Side-chain swaps in a nanobody against a nucleoside diphosphate kinase regulator

Target, the nucleoside diphosphate kinase regulator from Gammaproteobacteria: MPFPRSVLLGQQDLNRIEALLRRSKADDYRQLFDELDAATVMPDHLLPRDVVVMNSRVTFVDLDTGFESAVKLVYPDEAGAAAGNVSILAPVGAALLGLRVGESIEWPLPGGGRRRLEVVSQERQ

Starting binder, a 115-residue nanobody: QLQLVESGGGLVQAGGSMRLSCAASRNVSDWMLGWHRQAPGKQRELVAKIFKDKTLYADSVKGRFTISRDNTKNTVYLQMNSLKVEDTAVYYCAADEYIELKEYWGQGTQVTVSS

Predicted starting complex, target first:
Amino acid sequence: MPFPRSVLLGQQDLNRIEALLRRSKADDYRQLFDELDAATVMPDHLLPRDVVVMNSRVTFVDLDTGFESAVKLVYPDEAGAAAGNVSILAPVGAALLGLRVGESIEWPLPGGGRRRLEVVSQERQ
Amino acid sequence: QLQLVESGGGLVQAGGSMRLSCAASRNVSDWMLGWHRQAPGKQRELVAKIFKDKTLYADSVKGRFTISRDNTKNTVYLQMNSLKVEDTAVYYCAADEYIELKEYWGQGTQVTVSS
Repeated sequence: MPFPRSVLLGQQDLNRIEALLRRSKADDYRQLFDELDAATVMPDHLLPRDVVVMNSRVTFVDLDTGFESAVKLVYPDEAGAAAGNVSILAPVGAALLGLRVGESIEWPLPGGGRRRLEVVSQERQ
Repeated sequence: QLQLVESGGGLVQAGGSMRLSCAASRNVSDWMLGWHRQAPGKQRELVAKIFKDKTLYADSVKGRFTISRDNTKNTVYLQMNSLKVEDTAVYYCAADEYIELKEYWGQGTQVTVSS
């Protein structure tokens, strides 16, 4: 049974991501849309400092392998600007947004498996 | 999209060595690559994975098998030493486009270890 997520989101990020989704082919981004609908939204100054936000540099770990990776979470127009930029529209980007350090998420794979990711650290830019 | 082609399998005597190769049809430098195997009557099991400078091995092959990659050739290898009859299986190459959360599999190559 699905429950409200602990996913947290600042008002400014919500507004900008919603505007992006209105201009996009929404069927391709249904899971991100649903996550935004379920998010706990708060004023930016109240958002805990360890929450992944847009422009965060996020280190995360695959819980099944122990492998770590780092990405910077960006809007699509910035995805090609630097190595390691990942669009909010990409599955890993959508999965990480709004998680706190130490939180994890399971993301379904097309073949029926799952990818379990945990946020190890984040730095806001 | 992505094709993975395994090679190097065949028949080998116990105690011997064999090297498997898997060539990807496009750039996989930032991908997680790996080998799995399936023996007759058993479920497919992880053998080894490699991502950047990190590797992971199943306990049953530690110290005998080595995974490596050559990013200039988009190829991942499995060096298998001290082979045992229990290593007989179809070996599958796997590639994971980690950012897009997509997995791809090869068709497999048979490895048969005779006593």

The site on the target combined a strand surface bearing F60, D62, F67, E68 and S69 with a largely nonpolar patch, where helical P91 and V92 met strand residues W107, L109, R115 and L117. Both chains were numbered sequentially, without an antibody scheme. Nothing was measured in a lab: every structure and outcome was a computational prediction.

At the start, the binder's M32 in CDR1 and K49, F51, K54 and L56 in CDR2 gathered around target F67. In CDR3, D96 and E103 formed salt bridges with target R115, Y98 lay against target F60, D62 and R115, I99 made a backbone hydrogen bond to target V92, and L101 occupied the nonpolar patch. Each candidate was made from the best design so far, called the template.

The first candidate carried T55I and, according to the prediction, bound about as well as the starting template. This CDR2 position only grazed target F67, whether as threonine or isoleucine, so the more hydrophobic side chain apparently found little to bury. The template stayed as it was.

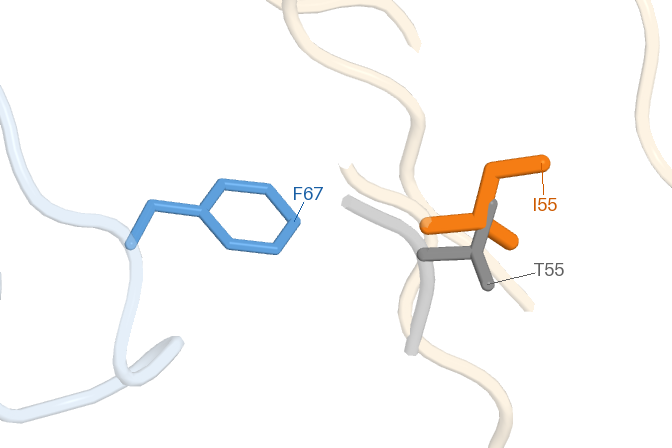
Binder swap T55I beside target F67, with the old side chain gray, the new one orange and the target blue, as in all close-ups. These views use one predicted model apiece and draw its polar contacts as dashes; a bond that most other predictions lack is treated as absent in the text.

Next came K49S/L101Y, and the predicted call was a large loss of binding. In the template, K49 of CDR2 had rested against target T65 and F67, and L101 of CDR3 against target P91, V92, W107, L109 and R115. The candidate could not be placed reliably on the target, and this pair alone did not show which swap was responsible. Neither was kept.

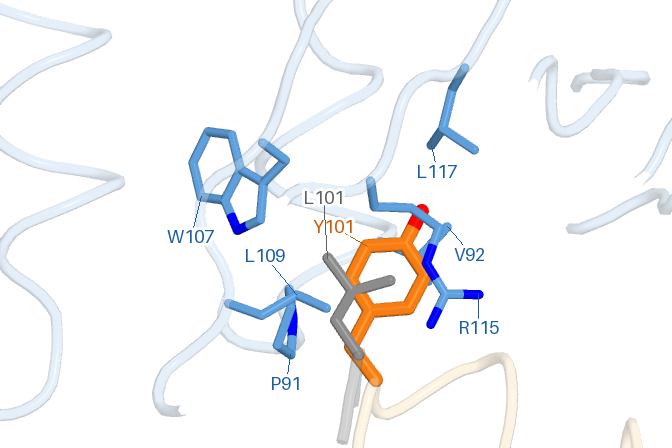
L101Y with target P91, V92, W107, L109, R115 and L117.

Following L101M, the binder was expected to hold the target more strongly. Methionine met the same target residues as leucine, while the nearby binder residue I99 gained contact with target V92. An unbranched, flexible side chain may have fitted the nonpolar patch more comfortably and let CDR3 settle closer. This candidate became the template.

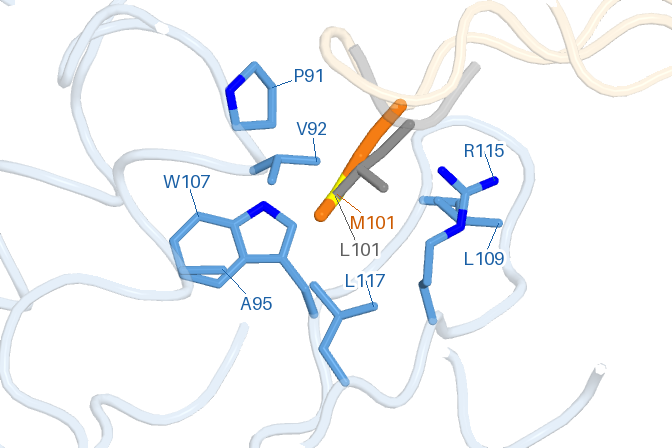
L101M among target P91, V92, A95, W107, L109, R115 and L117.

The M32Y candidate was predicted to bind much like the template. Tyrosine lay against target F67, as methionine had at this CDR1 position. Binder Y98 gained contact with target S69 but lost target D62, hydrogen bond included, and R115. The ring seemed to be accommodated by a rearrangement with no net benefit, and the swap was dropped.

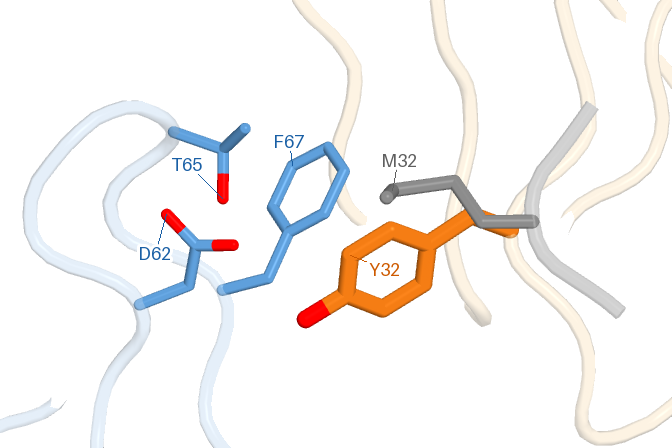
M32Y near target D62, T65 and F67.

For F51V, the computed call was sharply reduced binding. The CDR2 phenylalanine had leaned on target F67, and with valine no dependable binding arrangement emerged. Valine is hydrophobic too, so the reach and flat face of the ring were probably what mattered. The binder kept F51.

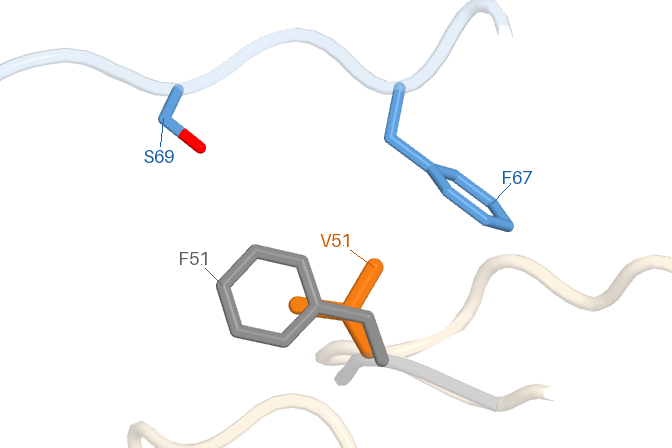
F51V with target F67 and S69.

After M101Y, modelled binding was far weaker. Methionine had nestled among target P91, V92, W107, L109 and R115, whereas the tyrosine candidate had no trustworthy placement. The patch likely could not accept a rigid ring with a polar tip. Tyrosine here might also have been enough to account for the K49S/L101Y result, leaving the effect of K49S unknown. M101 stayed.

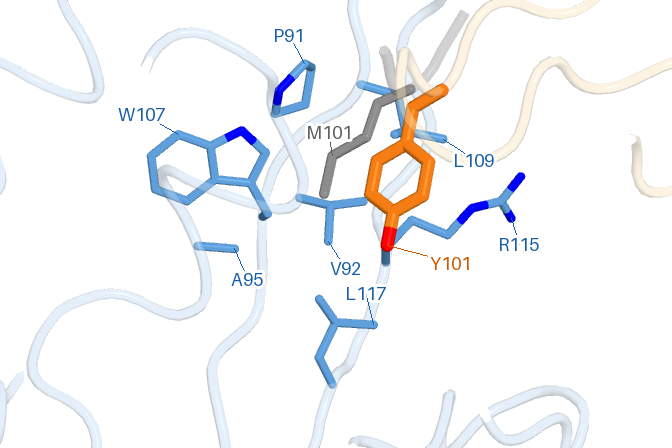
M101Y among target P91, V92, A95, W107, L109, R115 and L117.

According to the prediction, E100V bound less well than the template. The CDR3 glutamate had only skimmed target A90 and P91, while valine pressed against target V92, R115 and L117, and binder F51 picked up target S69. However, binder Y98 lost target F60 and R115, and I99 lost its backbone hydrogen bond to target V92. The new hydrophobic contact appeared to draw the loop out of a better arrangement, and the swap was discarded.

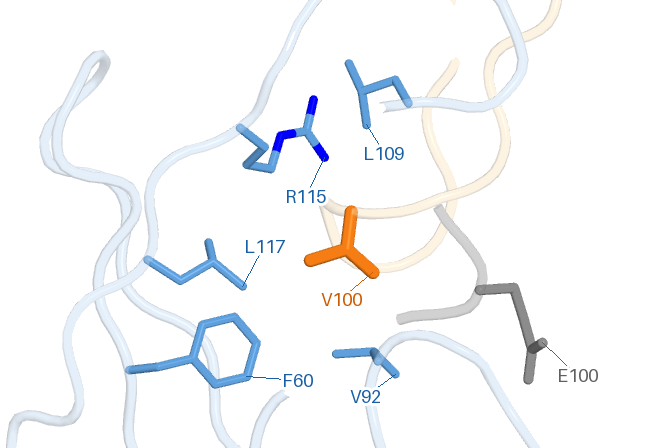
E100V with target F60, V92, L109, R115 and L117, the old binder laid onto the new pose.

The next swap was K54Q, and the predicted call was enhanced binding. Glutamine preserved the contact that this CDR2 lysine had made with target F67 and added a hydrogen bond to the backbone of target E68. A neutral amide pairs well with the exposed backbone of a strand, which plausibly explained the gain. Q54 joined M101 in the template.

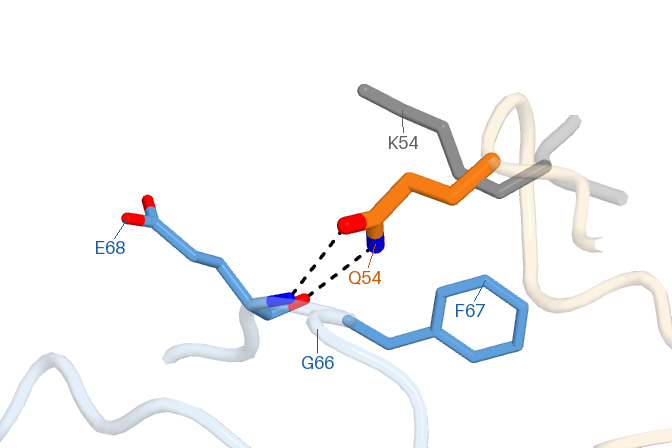
K54Q alongside target G66, F67 and E68.

With L56I, the binder was expected to bind about as strongly as before. Both isomers sat against target T65 and F67, suggesting that this part of CDR2 was indifferent to where the side chain branched. Leucine was retained.

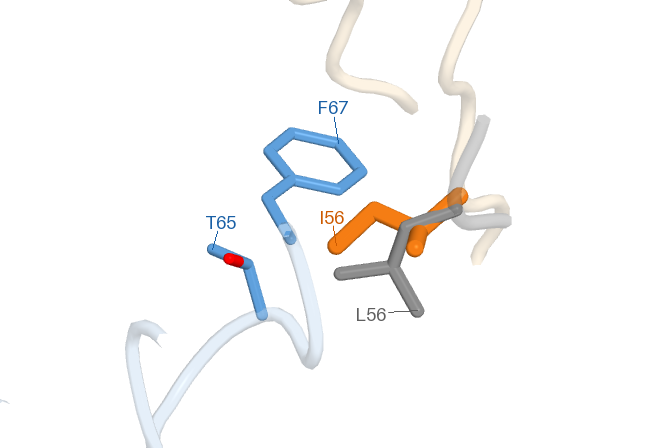
L56I next to target T65 and F67.

The Q54F candidate was predicted to bind far worse than the template. Phenylalanine had no side-chain group to replace glutamine's hydrogen bond with the target E68 backbone. The modelled complex was too uncertain to show whether the ring met target F67, so the missing bond and extra bulk remained only likely causes. Q54 stayed.

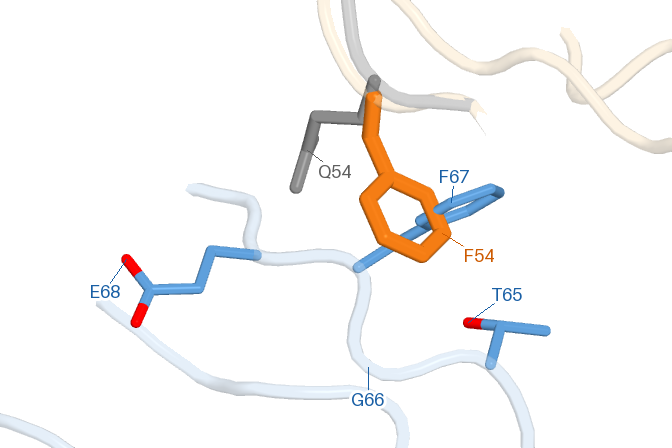
Q54F with target T65, G66, F67 and E68, the variant laid onto the earlier design's pose.

Q54Y followed, with a computed call of greatly reduced binding. Tyrosine did lie against target F67 and E68, but the hydrogen bond to the backbone was gone. Lysine had also lacked that bond at a smaller cost, so the two aromatic results suggested that a bulky ring was itself a poor fit here. The template was unchanged.

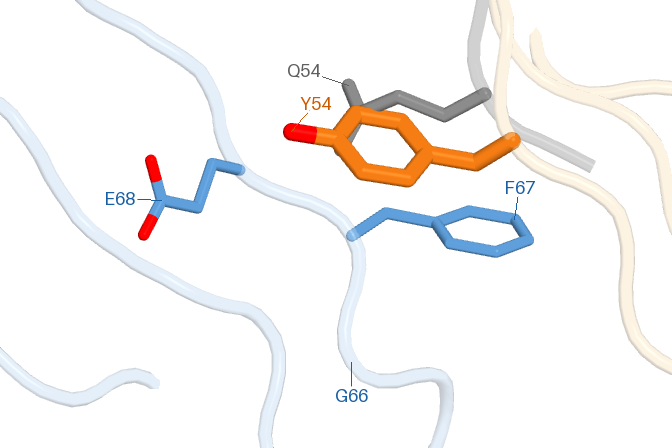
Q54Y alongside target G66, F67 and E68.

Following I99V/M101L in CDR3, predicted binding was weaker. Valine still touched target V86 and V92 and kept the backbone hydrogen bond. Leucine reached target P91, V92 and W107, but not L109 or R115, which methionine had contacted. The earlier L101M result made the return to leucine the likelier cause, although I99V was not tried alone. Neither swap was kept.

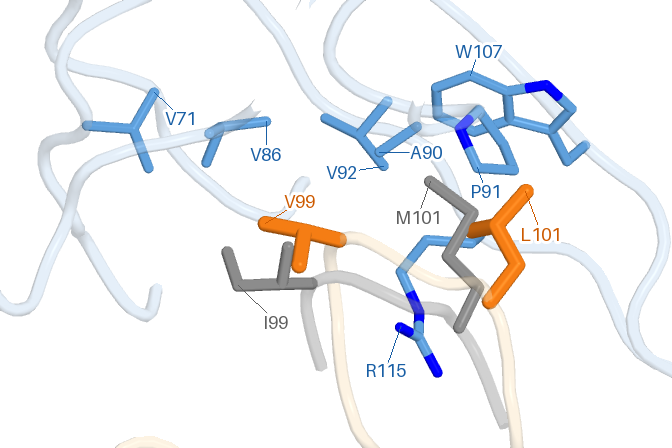
I99V/M101L with target V71, V86, A90, P91, V92, W107 and R115.

By the prediction, M32E/F51Y bound worse than the template. Binder E32 stayed against target F67 and formed a salt bridge with target R115, but it also brought a negative charge close to target D62. Binder Y51 kept its contacts with target F67 and S69 and added a hydrogen bond to the serine, while M101 lost target L109. Charge repulsion may have outweighed the new bonds, though this candidate could not separate the swaps. Both were set aside.

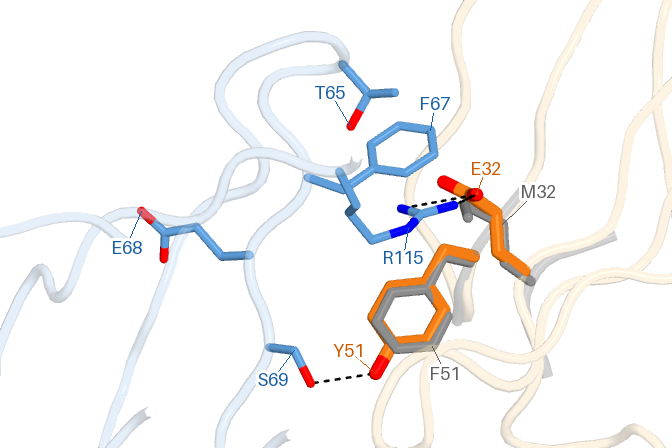
M32E/F51Y with target T65, F67, E68, S69 and R115.

Then came T55I/E97D, and the predicted call was improved binding. In CDR2, position 55 still only brushed target F67. In CDR3, glutamate had made no lasting contact, aspartate came just within reach of target R115, and neighbouring Y98 lost target F60. T55I had been neutral on an earlier template, hinting at a role for the shorter acid near the arginine, but such faint contacts did not settle the cause. Both swaps entered the template.

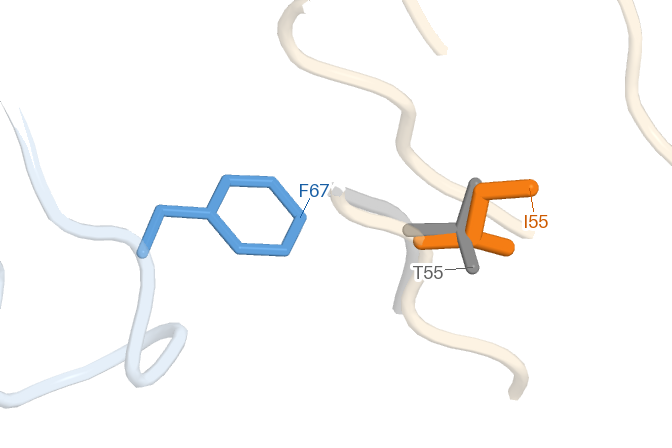
T55I, one swap of the pair, beside target F67.

After K52Y, modelled binding was about as strong as before. Neither lysine nor tyrosine engaged the target consistently from this CDR2 position. Binder M101 gained a contact with target R115 to no evident benefit, and the swap was not carried forward.

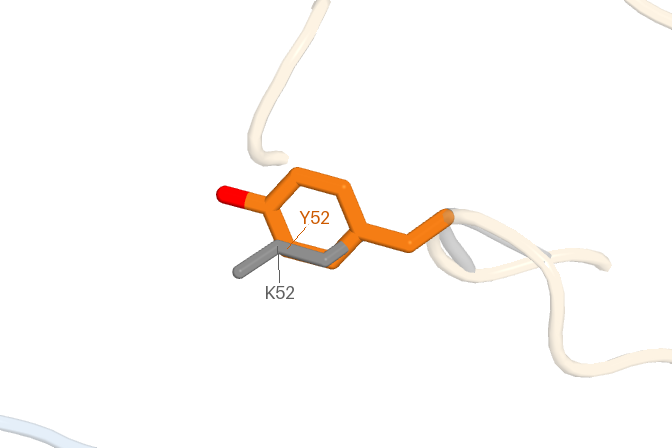
K52Y, with no target residue near enough to draw.

The K102E candidate was predicted to bind better than the template. Neither side chain made a persistent target contact from this CDR3 position, so the contacts did not explain the result. Reversing the charge might have made the loop more attractive to the region around target R115, or altered its preferred shape. E102 was carried forward.

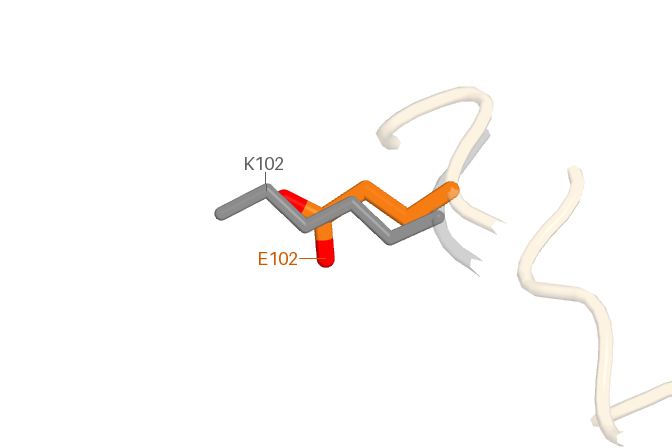
K102E, with no target residue within drawing distance.

For Y98L/I99V in CDR3, the computed call was essentially unchanged binding. Tyrosine had contacted target F60, D62 and R115 and hydrogen-bonded to D62, whereas leucine only grazed target S69, V92 and R115. Valine preserved isoleucine's contacts and backbone bond, and binder K49 gained contact with target T65. The tyrosine's interactions thus seemed dispensable, at least in this pairing. The template stood.

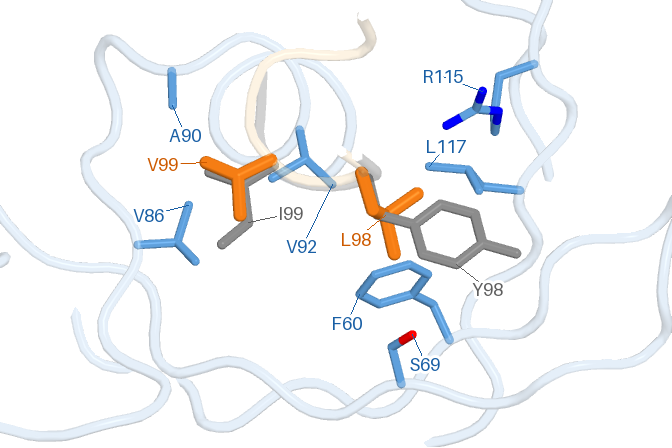
Y98L/I99V with target F60, S69, V86, A90, V92, R115 and L117.

With F51Y alone, the binder was expected to hold the target about as well as before. The ring still met target F67 and S69, and its hydroxyl added a hydrogen bond to S69, perhaps merely replacing one to water. This pointed to M32E as the likelier liability in the earlier pair, although the template had since changed. F51 was retained.

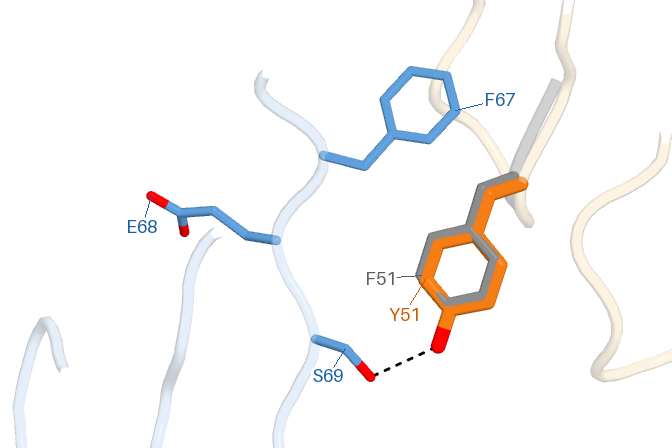
F51Y near target F67, E68 and S69.

According to the prediction, Y98N bound worse than the template. Asparagine exchanged tyrosine's contacts with target F60, D62 and R115 for a hydrogen bond to target S69. Leucine had also given up the D62 bond and had been tolerated alongside I99V, so the cost more likely came from losing nonpolar bulk in this part of CDR3. Y98 stayed.

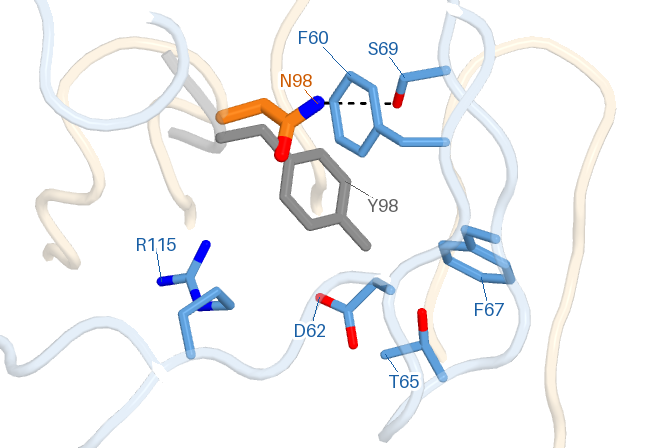
Y98N with target F60, D62, T65, F67, S69 and R115.

The best design overall carried K54Q/T55I/E97D/L101M/K102E. It was predicted to bind far better than the starting nanobody, and its interface was modelled with confidence.

Final sequence: QLQLVESGGGLVQAGGSMRLSCAASRNVSDWMLGWHRQAPGKQRELVAKIFKDQILYADSVKGRFTISRDNTKNTVYLQMNSLKVEDTAVYYCAADDYIEMEEYWGQGTQVTVSS

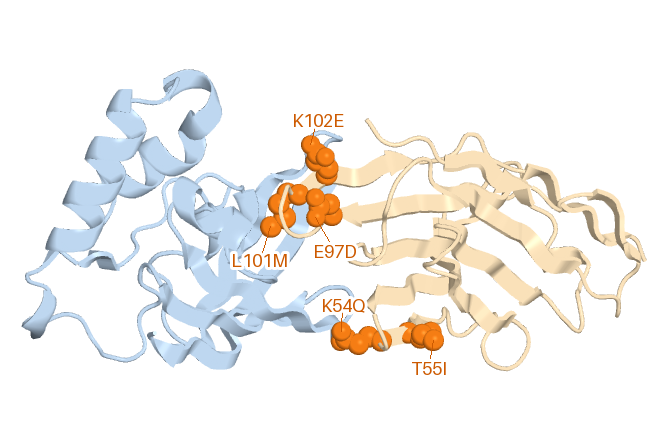
The whole final complex, with the target pale blue, the binder pale orange and the side chains that differ from the start as orange spheres.

Taken together, the predictions favored a binder that covered two areas of the target. The first was target F67, enclosed by binder M32, K49, F51, Q54 and L56. Binder position 51 called for an aromatic ring, either phenylalanine or tyrosine, and position 54 did best with glutamine, which could bond to the target E68 backbone. Binder positions 32 and 56 were more forgiving, accepting tyrosine and isoleucine respectively.

The second was the nonpolar patch and adjoining target R115, both engaged by CDR3. Here the predictions favored flexible methionine at binder position 101, which finished against target P91, V92, W107, R115 and L117. They also favored a sizeable, mostly nonpolar residue at binder position 98 and a loop shape that kept the backbone of position 99 bonded to target V92. Binder D96 retained its salt bridge to target R115 but was never varied. At the margins, K102E and the T55I/E97D pair improved predicted binding with little or no direct contact.

The binder changes that the predictions argued against were valine at 51, aromatic rings at 54, tyrosine at 101, asparagine at 98, a hydrophobic valine at 100 and, less certainly, an acid at 32 close to target D62. An added contact or hydrogen bond did not by itself raise predicted binding, particularly when it displaced interactions that CDR3 already made.